The target is a bacterial ArsR family transcriptional regulator.

Target sequence: MNDQCCQIFHALGDKTRLKILELLKEKEICVTDICTHFDMTQPSISHHLDILKRAGLVSSEKRGREVYYTFKKDILVECCGKQFSVFDLALKPK

Starting nanobody, numbered sequentially along the chain: QVQLQESGGGLEQAGDSLRLSCAASGLTDDDYYMGWFRQAPGKEREFVAYINWESGSTYYTNSVKGRFTISRDNAKNTVYLQMNSLKPEDTAVYYCARFALEFPGGGLYLRIYWGQGTQVTVSS

Folding the sequences together gives this model.
């Protein structure tokens, strides 16, 4: 298992991070809008986003005063395909 | 319910070409992948090629790169696998697959739907 896949699985072990990815599934979203879905501070959400970004699961782009995040779905699918012979599996945090 | 119908399998000689088709019906959303897996006798099912339906990005296993080409027809919800320069090692049952990331119940699933399979046999 390479370092990228280890980082990916670690990043997926948290309910908040999975919800962030679910929000990003259909479209890119700025940090401010992501925060509206949680009862958490923006620094706390930004910490989770940094973990996801270091794992390669999201990318970010500054647009004016906002930072937009995009889910890198292809990275996750490629990692799952290389590590498993069966795609029909579930990952639950904790 | 998603249904997948493969066609195009058959018996070929080494060096020949074959084109597989897979039509999907019963679609649920537009954020998914389609592709091909294969299972040779006595071996586990392995990934061959897939395409990100939204972006059109393609992915191939190393042993087929340069020989196989995956493509799609969005209007027909159909994926194709053009298999050129066939080798006896390509002999397998080829399964069409449609898969997507799902987030049910706060978890993460890579949900996959399989076709029934089509036999490809390549003789030397």

All structures and binding effects described here are computed predictions, and none has been measured.

The first design changes the binder's Tyr33 to Pro, in CDR1, and the predicted effect is strongly negative. Tyrosine hydrogen-bonds to the target's Asp74 and rests against its Val77, both helical residues. With proline, the nanobody cannot be placed reliably on the target. Proline has neither the hydroxyl nor the aromatic ring, and it also restricts the backbone, so several causes are possible. The starting design remains the running best.

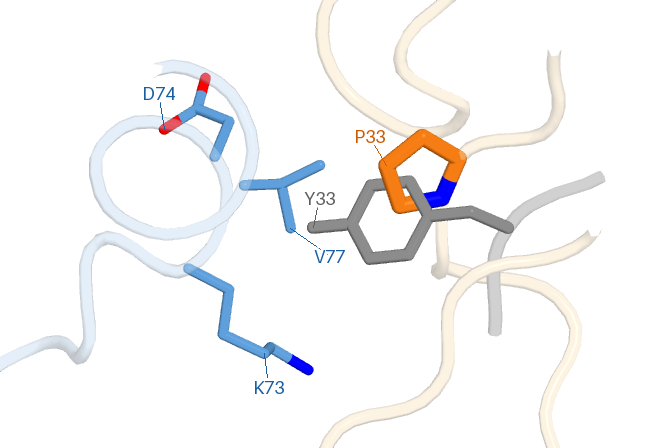
Tyr33 to Pro beside target Lys73, Asp74 and Val77, with the old side chain gray, the new one orange and target residues blue. Throughout, dashed lines are the polar contacts of just the one model drawn; only those that persist from model to model count as bonds in the text.

Changing Leu110 to Ala in the binder's CDR3 has a negative predicted effect. Both residues touch the target's Phe87 and form a backbone hydrogen bond with its strand residue Leu89, but elsewhere the binder's Leu101 loses contact with target Phe71. A methyl group probably covers Phe87 less well than leucine does, leaving the loop less firmly seated.

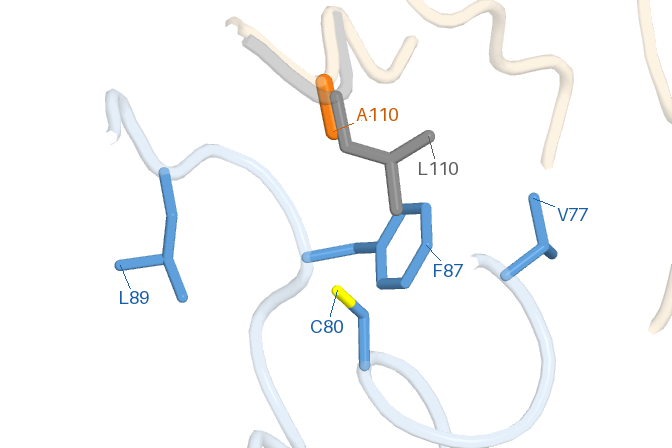
Leu110 to Ala, with target Val77, Cys80, Phe87 and Leu89.

For Leu101 to Ser, also in CDR3, the predicted effect is strongly negative. Leucine lies among the target's Phe71, Lys73, Leu76 and Val77, with a backbone hydrogen bond to its Lys25. The serine design yields no dependable model of the complex. A small polar side chain likely leaves this largely hydrophobic patch unfilled.

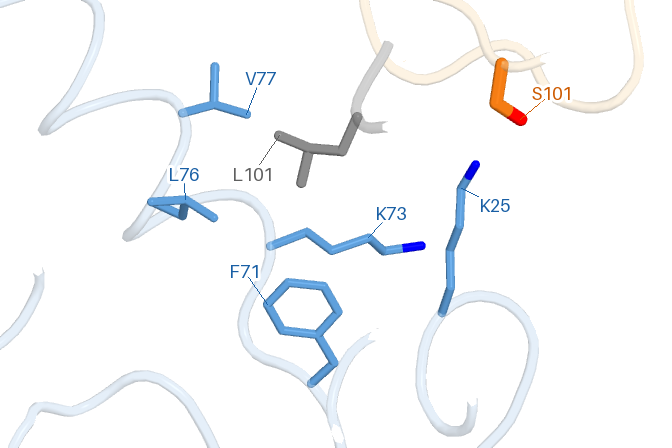
Leu101 to Ser, overlaid on the earlier design's pose, with target Lys25, Phe71, Lys73, Leu76 and Val77.

The substitution Gly106 to Arg in CDR3 comes out negative in the prediction. Glycine only grazes the target's Leu18 and Pro93, and with arginine the binding arrangement is uncertain. Such light contacts do not explain the result, though the loop may need glycine's small size or backbone freedom.

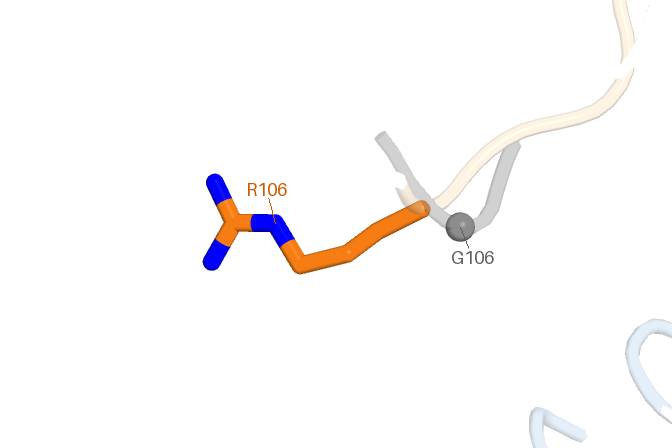
Gly106 to Arg, with no target residue near enough to draw.

In CDR2, Tyr59 to Phe has a positive predicted effect. Tyrosine both touches and hydrogen-bonds to the target's Asp74, while phenylalanine keeps the contact without the bond. The contacts alone do not explain the gain. Since the binder's Tyr33 and Asn52 already bond to Asp74, another hydroxyl may not repay the cost of shedding its water. This design becomes the running best, and Phe59 is carried forward.

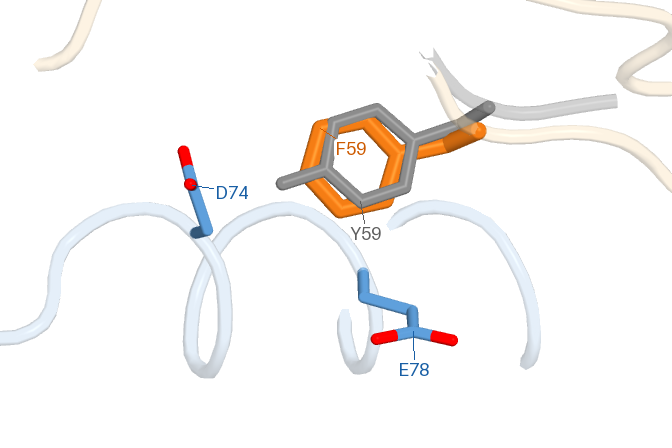
Tyr59 to Phe beside target Asp74 and Glu78.

The next design changes Phe103 to Tyr in CDR3, with a strongly negative predicted effect. Phenylalanine nestles against Leu21, Glu22 and Lys25 of a target helix and Phe71 of a target strand. With tyrosine, no convincing binding arrangement emerges. The only addition is a hydroxyl, which suggests that the ring tip sits where there is little room or no suitable partner for a polar group.

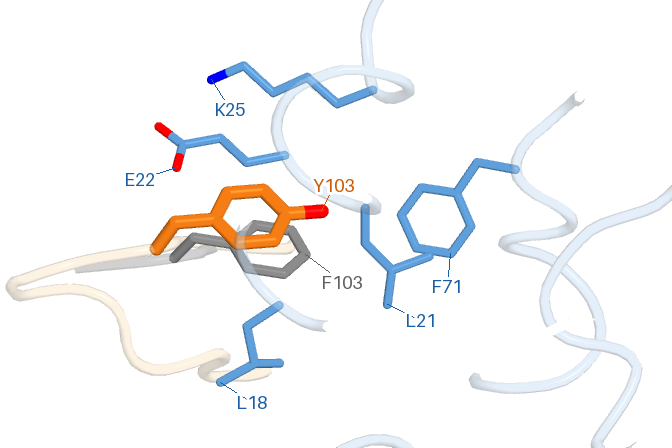
Phe103 to Tyr among target Leu18, Leu21, Glu22, Lys25 and Phe71.

The predicted effect of Tyr33 to Phe in CDR1 is negative. In the running best, tyrosine hydrogen-bonds to both the side chain and the backbone of target Asp74. Phenylalanine still lies against the target's Asp74 and Val77 and also reaches its Lys73, but the bonds are gone. Elsewhere, binder Phe59 gains contact with target Glu78, while binder Tyr109 stops packing against target Asp88. The added packing apparently cannot replace the hydroxyl. Notice that the same chemical change has opposite outcomes at binder positions 33 and 59, even beside the same aspartate.

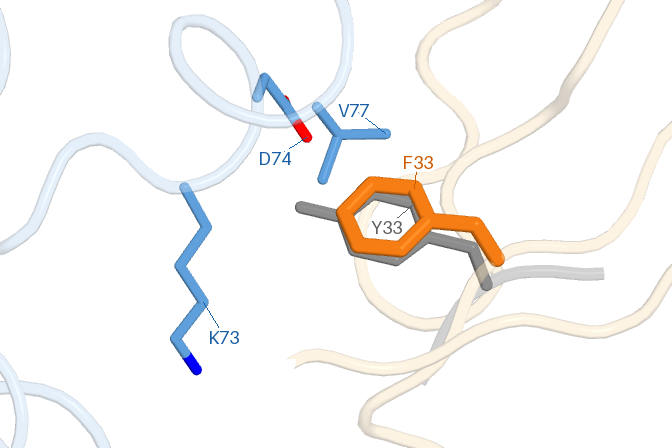
Tyr33 to Phe, with target Lys73, Asp74 and Val77.

With Gly107 to Pro in CDR3, the predicted effect is strongly negative. Glycine brushes the target's Leu18, Leu91 and Lys92, whereas proline makes no lasting contact and the nanobody shifts on the target. Binder Leu108 gives up packing against target Leu12 and Leu91 and meets Leu76 instead. Binder Tyr109 loses its packing against target Asp88, and binder Trp114 picks up target Phe84. Proline's rigid backbone probably reshapes the loop, so a residue with little contact of its own can still matter through its neighbors.

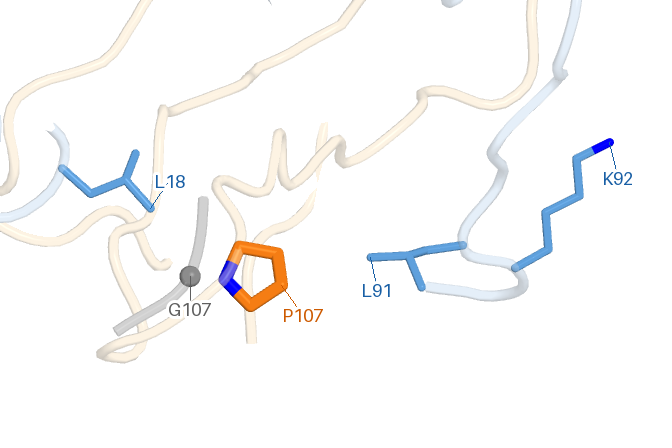
Gly107 to Pro near target Leu18, Leu91 and Lys92.

Changing the binder's Tyr33 to His gives a large negative predicted effect. Tyrosine's bonds to target Asp74 and its contact with target Val77 give way to a complex too uncertain to interpret. Histidine is aromatic and can form hydrogen bonds, but it is shorter and likely cannot put a donor where the tyrosine hydroxyl sits.

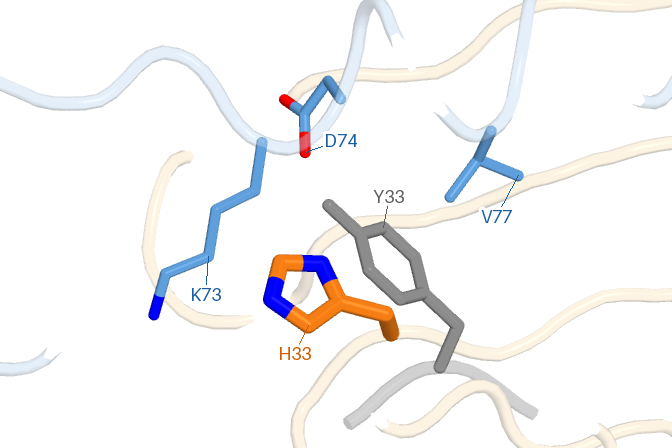
Tyr33 to His beside target Lys73, Asp74 and Val77.

At the same binder position, Tyr33 to Lys is strongly negative in the prediction. A positive charge might seem a match for the target's Asp74, yet the nanobody finds no well-defined placement. A flexible chain is probably a poor replacement for a ring that covers target Val77 while aiming a hydroxyl at Asp74. The target's nearby Lys73 may also repel it.

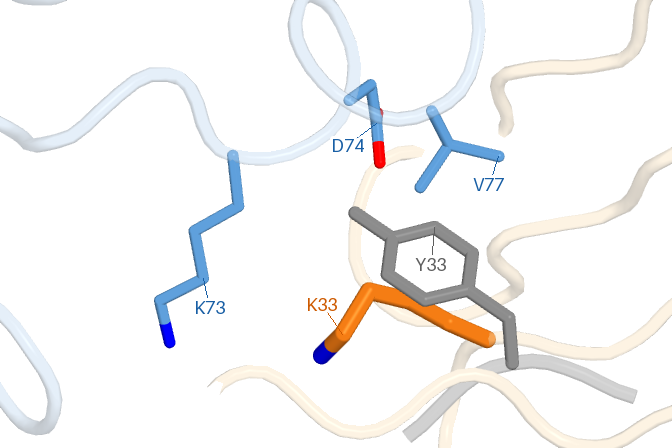
Tyr33 to Lys, shown with target Lys73, Asp74 and Val77.

Phe103 to Trp in CDR3 has a negative predicted effect. Tryptophan retains the contacts with the target's Leu21, Glu22, Lys25 and Phe71, and adds a hydrogen bond to the backbone of its Leu18. However, salt bridges disappear between binder Asp31 and target Lys25 and between binder Glu54 and target Lys73. The larger ring seems to fit only with adjustments elsewhere, at a cost that the new bond does not cover.

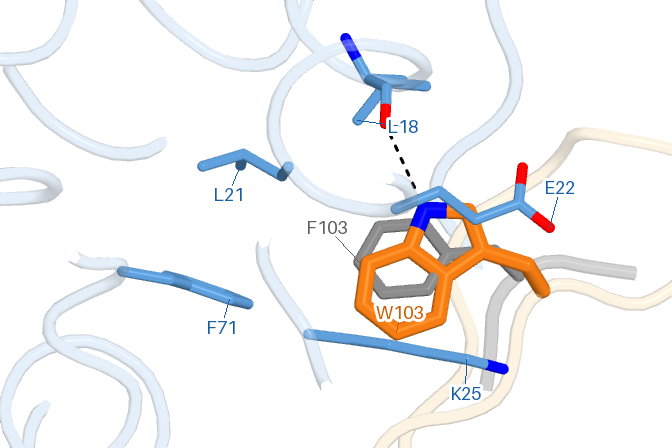
Phe103 to Trp among target Leu18, Leu21, Glu22, Lys25 and Phe71.

When the substitution is Gly106 to Lys in CDR3, the predicted effect is negative. Glycine's faint contacts with the target's Leu18 and Pro93 go, and lysine finds no consistent partner. Binder Leu108 also loses its packing against target Leu91, suggesting that a side chain at position 106 disturbs the surrounding loop.

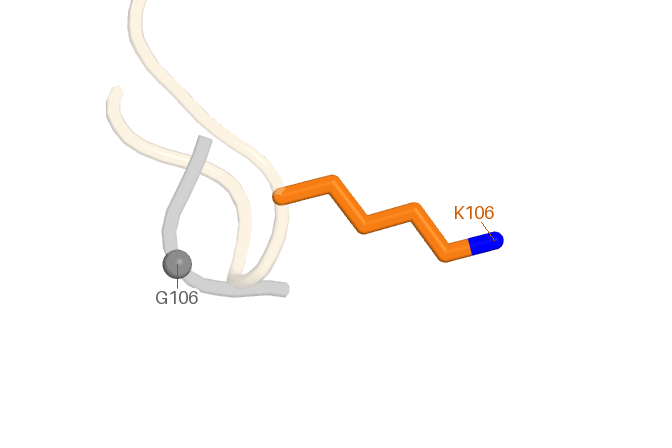
Gly106 to Lys, with the old binder overlaid on the new pose and no target residue close enough to draw.

A design with Tyr109 to Lys in CDR3 shows a positive predicted effect. Tyrosine hydrogen-bonds to the target's Asp88 and lies along its Asp88, Leu89 and Ala90, while lysine only skims Leu89 and Ala90. The thinner contacts do not account for the improvement. Longer-range attraction to Asp88 is conceivable, but no salt bridge appears. Lys109 joins Phe59 in the running best.

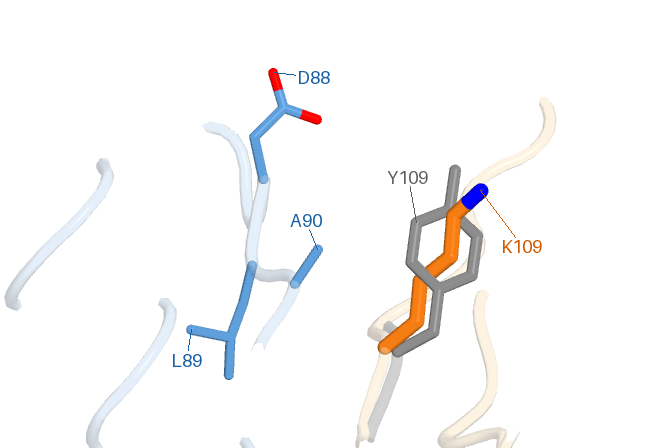
Tyr109 to Lys beside target Asp88, Leu89 and Ala90.

For Phe103 to Lys in CDR3, the predicted effect is large and negative. The ring that lies against the target's Leu21, Glu22, Lys25 and Phe71 is removed, and no trustworthy arrangement results. Although Glu22 offers an opposite charge, the site appears to favor a nonpolar ring, and burying a charged amine there would be costly.

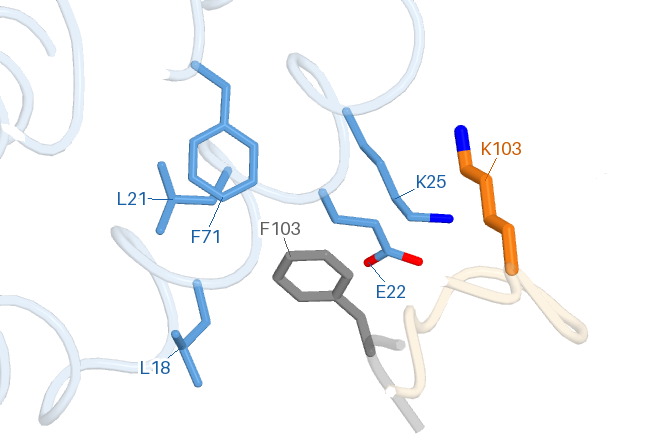
Phe103 to Lys, overlaid on the earlier design's pose, with target Leu18, Leu21, Glu22, Lys25 and Phe71.

Changing Gly106 to Leu in CDR3 gives a negative predicted effect. Where glycine lightly meets the target's Leu18 and Pro93, leucine settles against its Lys19, and binder Asp31 loses the salt bridge to target Lys25. Arginine, lysine and leucine all fall short here, so charge alone is an unlikely explanation. A need for glycine's compactness or flexibility fits all three.

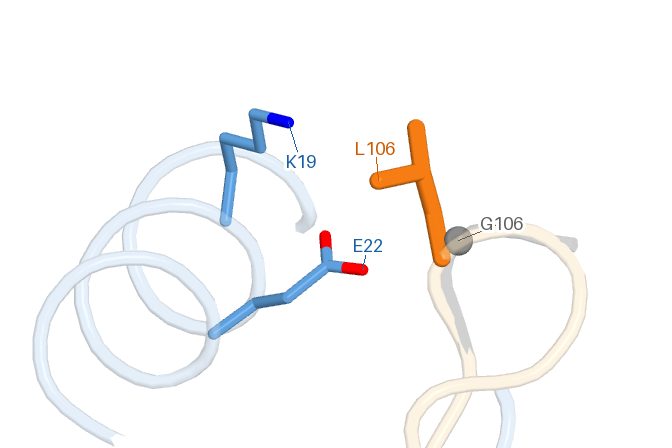
Gly106 to Leu near target Lys19 and Glu22.

The prediction for Phe103 to Met in CDR3 is strongly negative. Methionine is hydrophobic and might be expected to take over the contacts with the target's Leu21 and Phe71, but the complex can no longer be modelled with confidence. Hydrophobicity alone seems insufficient. Together, the substitutions at this position point to a flat, nonpolar ring of about phenylalanine's size.

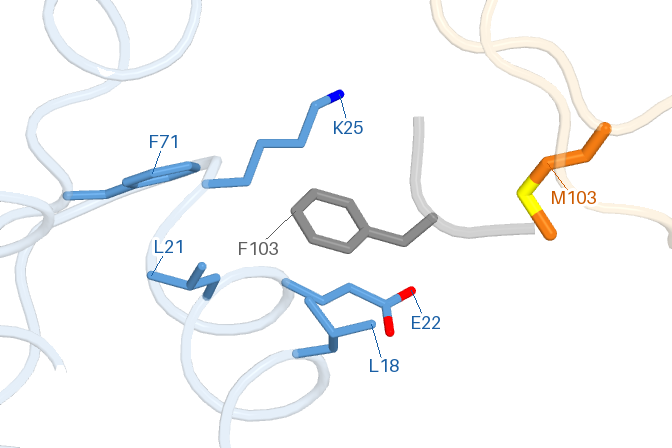
Phe103 to Met, overlaid on the earlier design's pose, with target Leu18, Leu21, Glu22, Lys25 and Phe71.

In CDR2, the substitution Glu54 to Lys has a positive predicted effect. Glutamate forms a salt bridge with the target's Lys73, whereas lysine has no persistent contact with the target. Meanwhile, binder Asp31 no longer sits close to the like charge of target Glu26. Relief of that repulsion may outweigh the lost bridge, since salt bridges exposed to water often contribute little. Lys54 is kept in the running best.

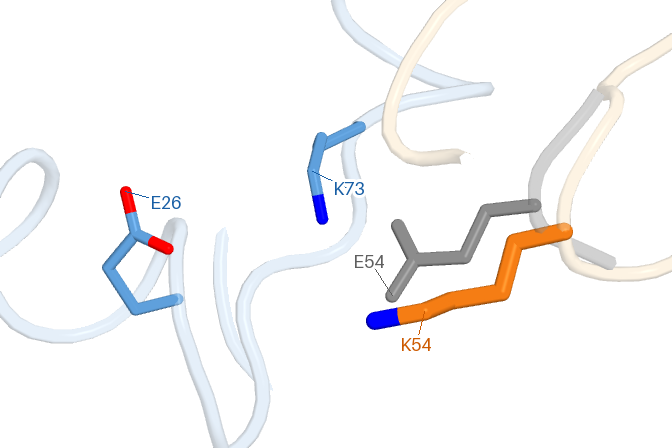
Glu54 to Lys, with target Glu26 and Lys73.

The best design overall combines Tyr59 to Phe, Tyr109 to Lys and Glu54 to Lys. Relative to the start, the predicted effect is strongly positive, and the interface is modelled with confidence.

Final sequence: QVQLQESGGGLEQAGDSLRLSCAASGLTDDDYYMGWFRQAPGKEREFVAYINWKSGSTFYTNSVKGRFTISRDNAKNTVYLQMNSLKPEDTAVYYCARFALEFPGGGLKLRIYWGQGTQVTVSS

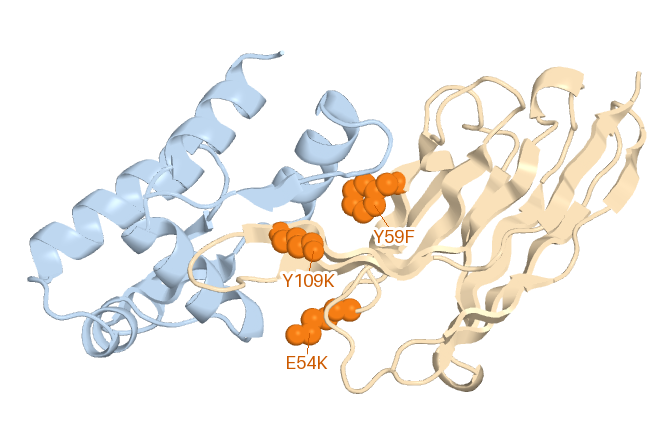
The whole final complex, with the target pale blue, the binder pale orange and the side chains that differ from the start as orange spheres.

Against this target, the predictions favor a binder whose CDR3 supplies well-fitted hydrophobic side chains. Position 101 suits leucine, set among the target's Phe71, Lys73, Leu76 and Val77. Position 103 prefers phenylalanine to every alternative tried, against the target's Leu21, Glu22, Lys25 and Phe71. Binder Leu108 and Leu110 pair their backbones with target Leu91 and Leu89, respectively, while Leu108 covers target Leu12 and Leu18 and Leu110 covers target Phe87. The binder's Phe37, Phe47, Tyr50, Phe99 and Ile112 also gather around Phe87, although no substitution tests them.

Among the polar contacts, the predictions favor tyrosine at binder position 33, with its ring on target Val77 and its hydroxyl at target Asp74. Binder Asn52 also bonds to Asp74, and binder Asp31 bridges to target Lys25 and Lys73, but both are untested. Phenylalanine at binder position 59 and lysine at 54 and 109 are preferred even though each gives up a polar contact. The changes to avoid are shrinking the binder's Leu101 or Leu110, replacing its Tyr33 or Phe103, adding a bulky side chain at Gly106 and stiffening the loop with proline at Gly107.